# Editing a nanobody against a DUF1652 domain-containing protein

The surface this nanobody covers is a patch of β-strands and an adjoining helix on a DUF1652 domain-containing protein from Pseudomonadaceae. It mixes leucine side chains and exposed backbone with a few charged residues. All structures and binding outcomes here are computed predictions, and none comes from an experiment.

Target sequence: MKRFRQPEAFALVQQYYEPLVFNARMDSPTTVRVMLLDEATGESLLLTGLPCRISLSRAEIAGLIAAIDADAAALRPGLLNKLKRSQRLG

Starting nanobody: DVQLVESGGGLVNPGGSLRLSCAASGRTSDILVMGWFRQAPGKEREFVVAIIVGGGKEDAVSLEGRFTISRDNAKNTVYLQINSLRPEDTAVYYCASVTGRRIIVPSRRSNYNYWGQGTLVTVSS

A model of the two together, with the target as the first chain:
Amino acid sequence: MKRFRQPEAFALVQQYYEPLVFNARMDSPTTVRVMLLDEATGESLLLTGLPCRISLSRAEIAGLIAAIDADAAALRPGLLNKLKRSQRLG
Amino acid sequence: DVQLVESGGGLVNPGGSLRLSCAASGRTSDILVMGWFRQAPGKEREFVVAIIVGGGKEDAVSLEGRFTISRDNAKNTVYLQINSLRPEDTAVYYCASVTGRRIIVPSRRSNYNYWGQGTLVTVSS
């Protein structure tokens, strides 16, 4: 099972959230904080305490995306409407 | 609980700059976000800038580039630098903080649970 170092893993997550700005940084040894920002409107969302290891499998990357999507859908569903992944190459 | 005290407001000329301070006390280790809002006469309180606290490297979200936020961790103090001041920047500026939330919209006033008393900035016209 391939594991990605955080820069590579977060780059994949960033691609998933284009054109939103995605930033992620560890806020404890086992959790990450994530910011999504729509630069066109200034709309943003900060999520804290998301489980995250210093390296991630593809399943862990998908899990992180699922957690972010759930919180965004609940609180800032307009952010998810901006994503290229509904329009992107398969 | 958290207490916030702003300072640095005053009268300034258009085109000038001003630095506001917000000193936090109490349970400051619980602070997740510190932000600045402002309220001009006859207007609703609006978001200016915020800084996400912790993690060693601090991220900022701002209304526009003339507003810069920084933090002195040793003093539990954040600073708002306002450049290129305009008469429409005249307002009471409020420091605010977020604790006890996992999901935060930094620009959303209702997410902030502690507020300072405000400091008045007047830009002469």

Residues are numbered sequentially along each chain, not by an antibody scheme. The binder's CDR3 loop runs along the target strand bearing S44, L46 and T48 and reaches the helix bearing D71 and L75. Its CDR2 loop lies near target R33. Each candidate is made from and compared with the current lead, initially the starting nanobody.

## 1. R101D

The predicted effect of R101D is strongly negative. Binder R101, in CDR3, only grazes target T48, yet with aspartate there the model cannot place the binder with confidence. So faint a contact does not explain the loss, though the reversed charge may disturb the loop. The edit is dropped.

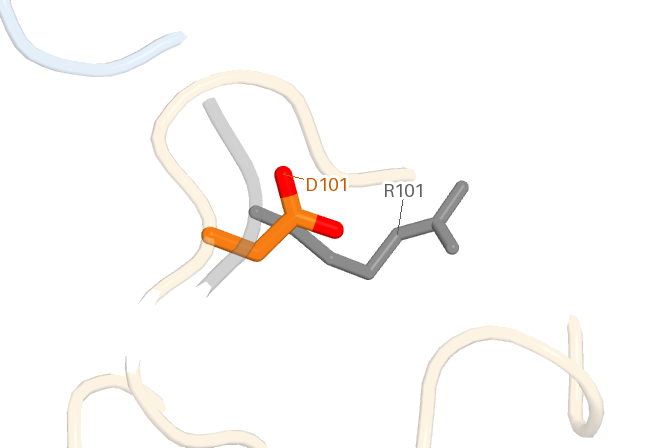
R101D with the old side chain in gray and the new in orange; target residues, blue in these close-ups, are too distant to appear here. Each close-up shows one of several predicted models, with close polar atoms joined by dashes; the description keeps to bonds found in a majority of the models.

## 2. P106A

P106A is predicted to weaken binding greatly. The CDR3 proline rests against target S44 and L46, while the alanine version has no reliable pose. Proline offers both a nonpolar ring and a constrained backbone, and losing either could unsettle the loop. P106 stays.

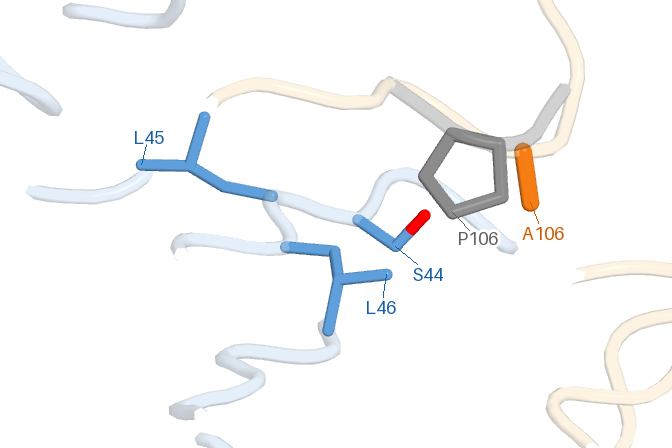
P106A beside target S44, L45 and L46.

## 3. I103V

Predicted affinity is higher with I103V. Binder I103 in CDR3 sits against target L47, D71 and L75, between strand and helix. Valine keeps those contacts and adds target L45. One carbon smaller but still branched and hydrophobic, it probably settles more easily into this space. This candidate becomes the current lead.

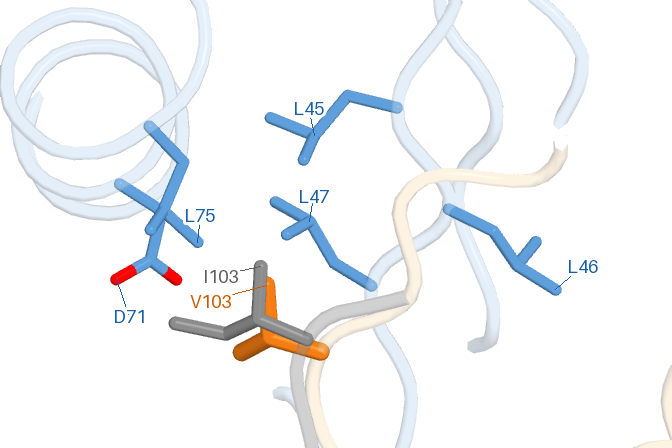
I103V with target L45, L46, L47, D71 and L75.

## 4. R101Q

R101Q is expected to hurt. In the current lead, the backbone of binder R101 hydrogen-bonds to target T48, and glutamine preserves that bond. Elsewhere, binder R102 gains a salt bridge to target D71, but binder I52 and V61 lose their packing against target M35 and S44, respectively. Both replacements tried at 101 remove a positive charge, which may matter indirectly. Arginine is retained.

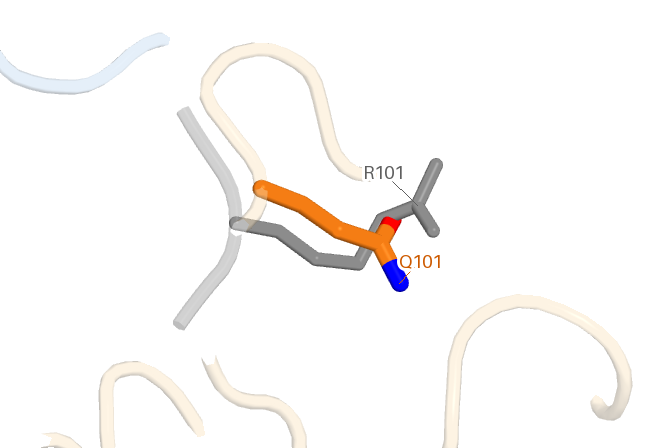
R101Q, with no target residue near enough to draw.

## 5. G100N

G100N is predicted to be tolerated, with essentially no change in binding. Neither glycine nor asparagine at this CDR3 position makes lasting contact with the target. The salt bridge from binder R102 to target D71 appears again, without a net benefit. The current lead is unchanged.

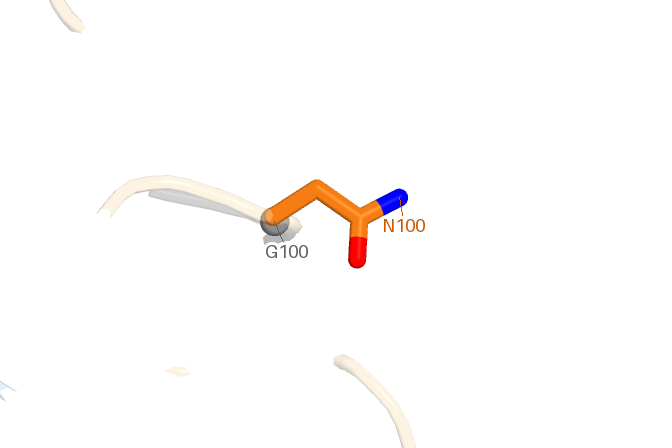
G100N, with no target residue within drawing range.

## 6. I104S

The model predicts I104S to be severely damaging. Binder I104 in CDR3 holds target L46 in two ways, through a backbone-to-backbone hydrogen bond and side-chain packing. With serine, no dependable pose emerges. Serine could in principle make the same backbone bond, so the likely problem is the loss of hydrophobic cover over the leucine. The edit is discarded.

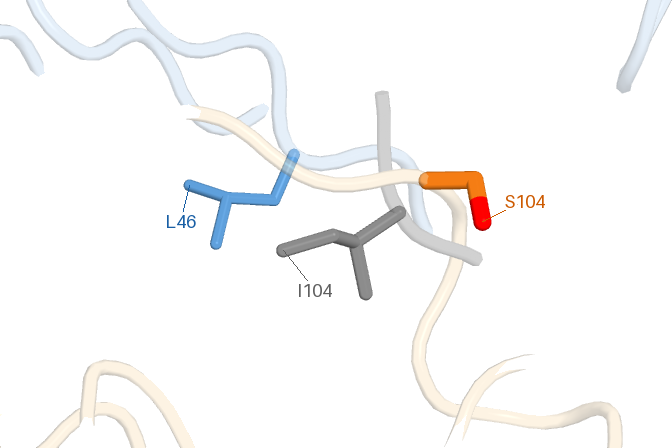
I104S and target L46, with the variant laid onto the earlier design's pose.

## 7. S107A

Predicted affinity is lower with S107A. The CDR3 serine hydrogen-bonds to target R76, whereas alanine has no hydroxyl and merely brushes target S44. Binder R102 gains its salt bridge to target D71, but that apparently cannot make up for the missing bond. S107 stays.

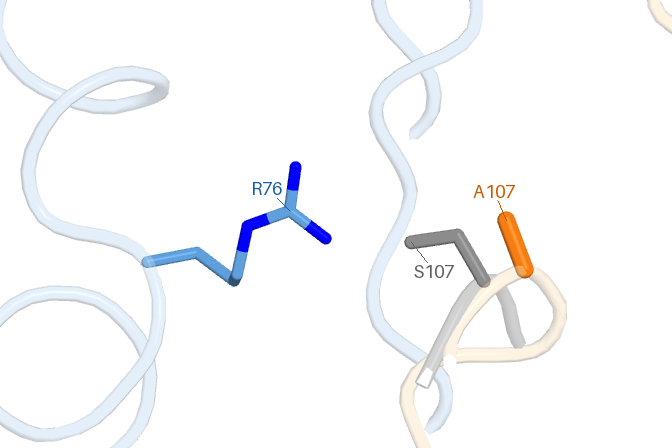
S107A next to target R76.

## 8. G56V + G100N

G56V + G100N is predicted to strengthen binding greatly. In CDR2, G56 has no stable target contact, while valine lightly touches target N23 and R25. Position 100 stays out of contact. Binder L32 in CDR1 gains packing against target T48, and binder R108 no longer sits close to the like-charged target R76. Binder V53 loses its backbone bond to target R33, and binder V61 its packing on target S44.

Because G100N alone was neutral, G56V is the likelier source of the gain, although the two could cooperate. Valine's light contacts seem too small to explain it, so restricting a flexible loop may contribute. Both edits enter the current lead.

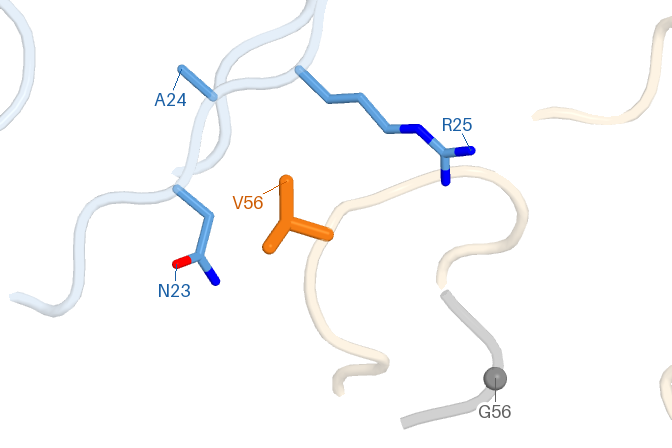
G56V near target N23, A24 and R25, with the old binder laid onto the new pose.

## 9. V56A

V56A has a large negative predicted effect. Alanine loses the valine's light touch on target N23 and R25. The contacts of binder V53 with target R33 and binder V61 with target S44 return, while binder V103 loses target L45. This partial reversal suggests that valine's branched bulk influences how the whole binder sits. V56 is kept.

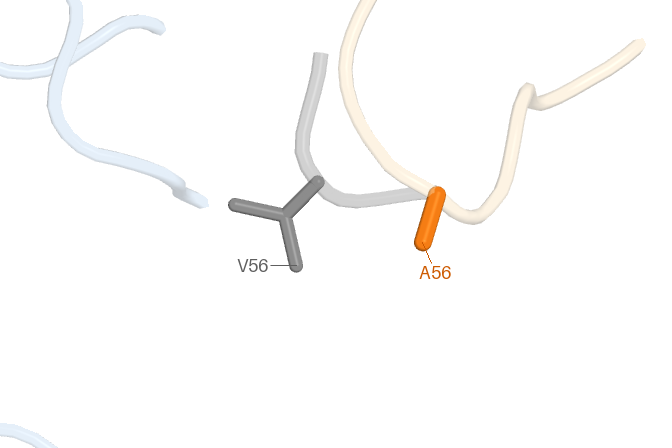
V56A, with the old binder laid onto the new pose and no target residue close enough to show.

## 10. V53E + S107E

Together, V53E + S107E are expected to hurt badly. In CDR2, V53 only skims target R33, and its replacement bonds to that arginine through the backbone. In CDR3, E107 turns the serine's hydrogen bond with target R76 into a salt bridge. These contacts look favorable and do not explain the outcome. Stripping water from two carboxylates may be costly, but neither edit can be blamed individually. Both are dropped.

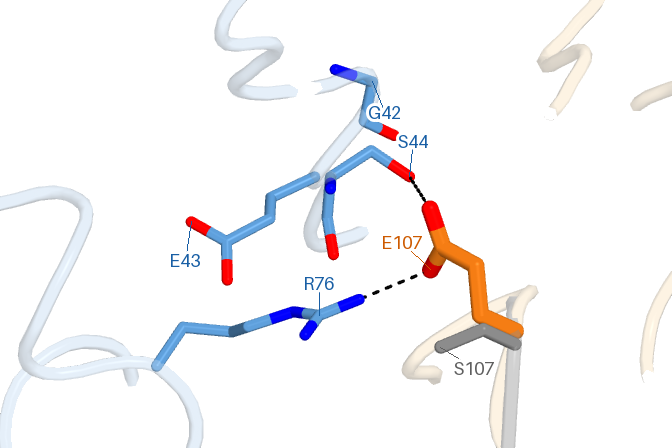
S107E with target G42, E43, S44 and R76.

## 11. K57T

K57T is predicted to be advantageous. The CDR2 lysine makes glancing contact with target N23, and threonine makes similarly faint contact with target L37. That exchange explains little. In the starting design, however, K57 lay near target R25, so removing a positive charge from this region may help. The edit joins the current lead.

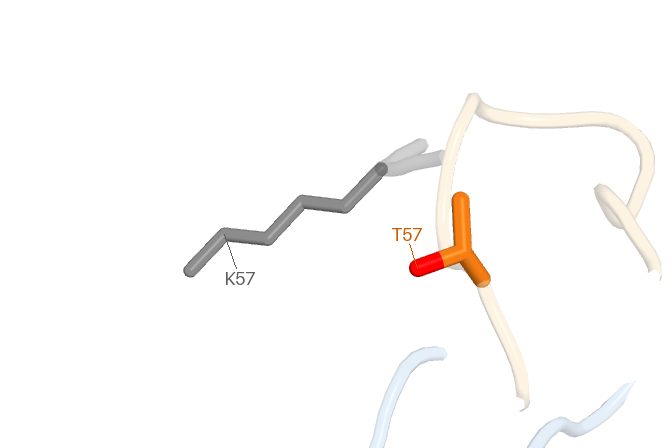
K57T, with the old binder laid onto the new pose and no target residue near enough to appear.

## 12. V105I

Predicted affinity falls sharply with V105I. The CDR3 valine lies against target R76, and isoleucine reaches target L75 as well. Meanwhile, binder V103 gains packing on target L47 and loses it on D71. The extra carbon may nudge the loop out of its preferred seat against the helix, so more contact need not mean a better fit. V105 remains.

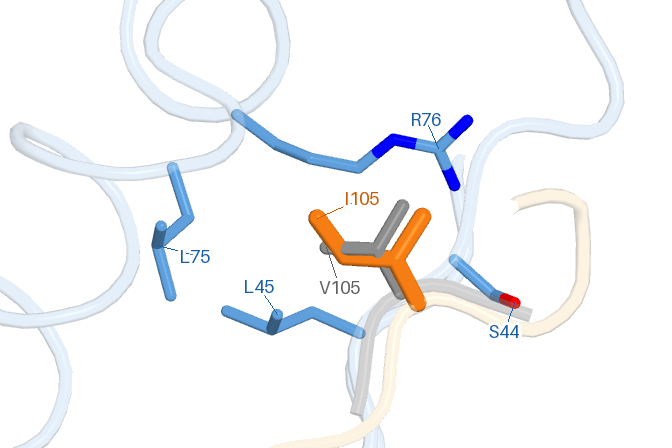
V105I among target S44, L45, L75 and R76.

## 13. E58D

E58D is predicted to weaken binding substantially. In the current lead, E58 in CDR2 packs against target G42 and E43, hydrogen-bonds to both the backbone and side chain of S44, and forms a salt bridge with R76. Aspartate holds none of these, and the pose shifts.

Binder I52 takes over from V56 against target M35, binder V53 trades packing on target R33 for a backbone bond, and binder D59 bonds to target N23. Since the charge is unchanged, the likely problem is reach: aspartate is one methylene shorter. Glutamate stays.

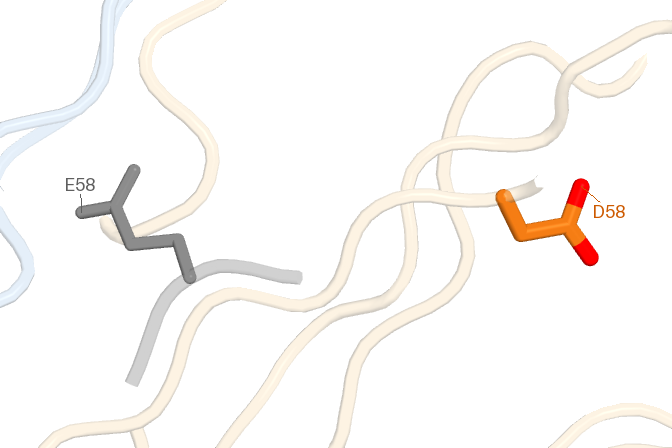
E58D, with the old binder laid onto the new pose and no target residue within drawing distance.

## 14. R102Y

R102Y is expected to hurt. Binder R102 in CDR3 anchors its backbone to target T48 and forms a salt bridge with target D71. Tyrosine preserves the backbone bonding but has no positive charge to pair with the aspartate, which plausibly accounts for the decline. The current lead stands.

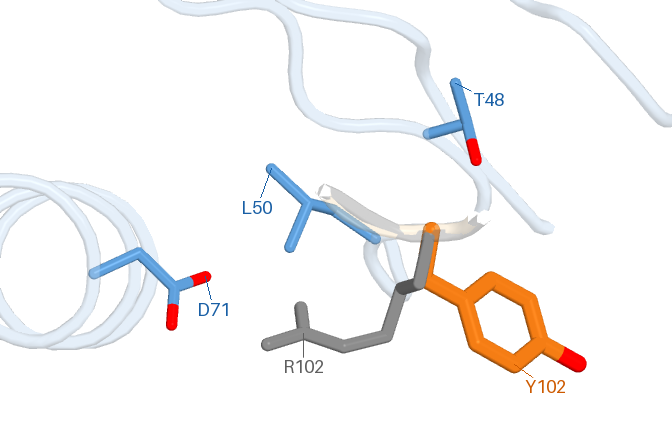
R102Y with target T48, L50 and D71.

## 15. R102S

The predicted effect of R102S is negative. Serine keeps the backbone-to-backbone bond with target T48, but loses the other bond to T48 and the salt bridge to target D71. A large and a small neutral residue both fall short here, pointing to arginine's charge and reach as the useful features. R102 is retained.

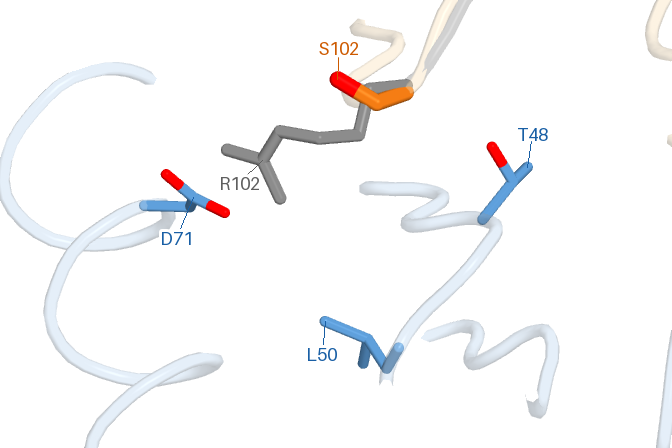
R102S alongside target T48, L50 and D71.

## 16. V105Y + R108L

V105Y + R108L is predicted to be highly damaging. Tyrosine extends the valine's contact with target R76 to L45 and L75 and hydrogen-bonds to the R76 backbone. Also in CDR3, leucine loses the arginine's faint contact with target L75, while binder V103 gains target L47. Crowding at 105 would agree with V105I, but the two edits cannot be separated here. Neither is kept.

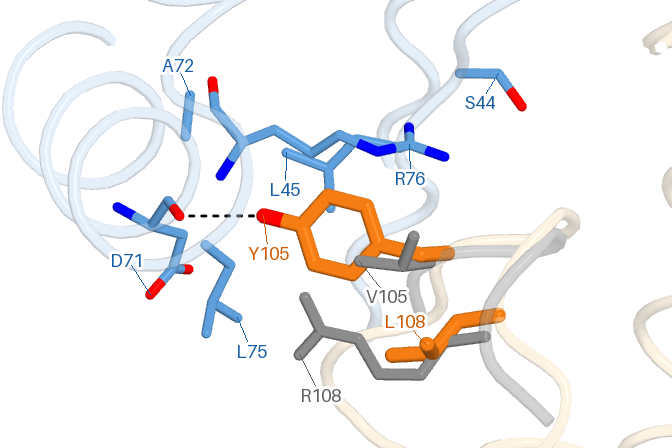
V105Y + R108L with target S44, L45, D71, A72, L75 and R76.

## What this target wants from a binder

The best design is candidate 11, carrying G56V + K57T + G100N + I103V. Its modelled interface is confident, and its predicted affinity is much higher than the starting nanobody's.

Final nanobody: DVQLVESGGGLVNPGGSLRLSCAASGRTSDILVMGWFRQAPGKEREFVVAIIVGGVTEDAVSLEGRFTISRDNAKNTVYLQINSLRPEDTAVYYCASVTNRRVIVPSRRSNYNYWGQGTLVTVSS

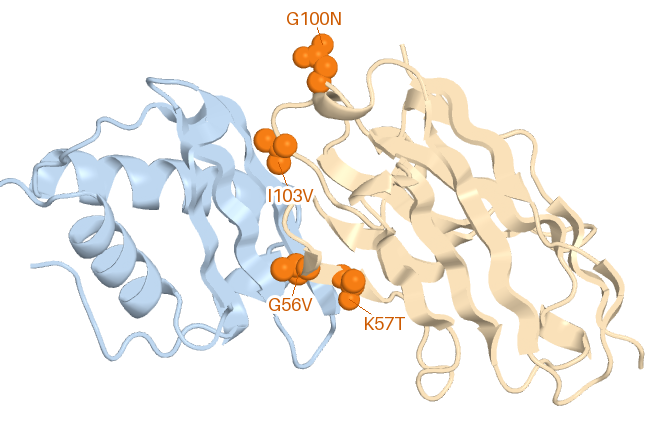
The whole final complex, with the target pale blue, the binder pale orange and side chains that differ from the start as orange spheres.

The predictions favor a CDR3 whose backbone pairs with the target strand at L46 and T48, supported by closely fitted nonpolar side chains. That means isoleucine at binder position 104 over target L46, valine at 103 against L45, D71 and L75, valine at 105 against R76, and proline at 106. Arginine is preferred at 101 and at 102, where it reaches target D71, and serine at 107 supplies a hydroxyl for target R76.

In CDR2, the predictions favor glutamate at 58, long enough to join target S44 and R76, neutral threonine over lysine at 57, and valine at 56, which ends up against target M35. Binder I52 covers target L46, while binder V53 and the CDR1 residue L32 rest on target R33. Position 100 accepts glycine or asparagine.

The changes to avoid, by these predictions, are shrinking 56, 58, 104 or 106, enlarging 105, removing the positive charge at 101 or 102 or the hydroxyl at 107, and placing glutamates at 53 and 107 together. On this surface, precise fit appears to matter more than added contacts.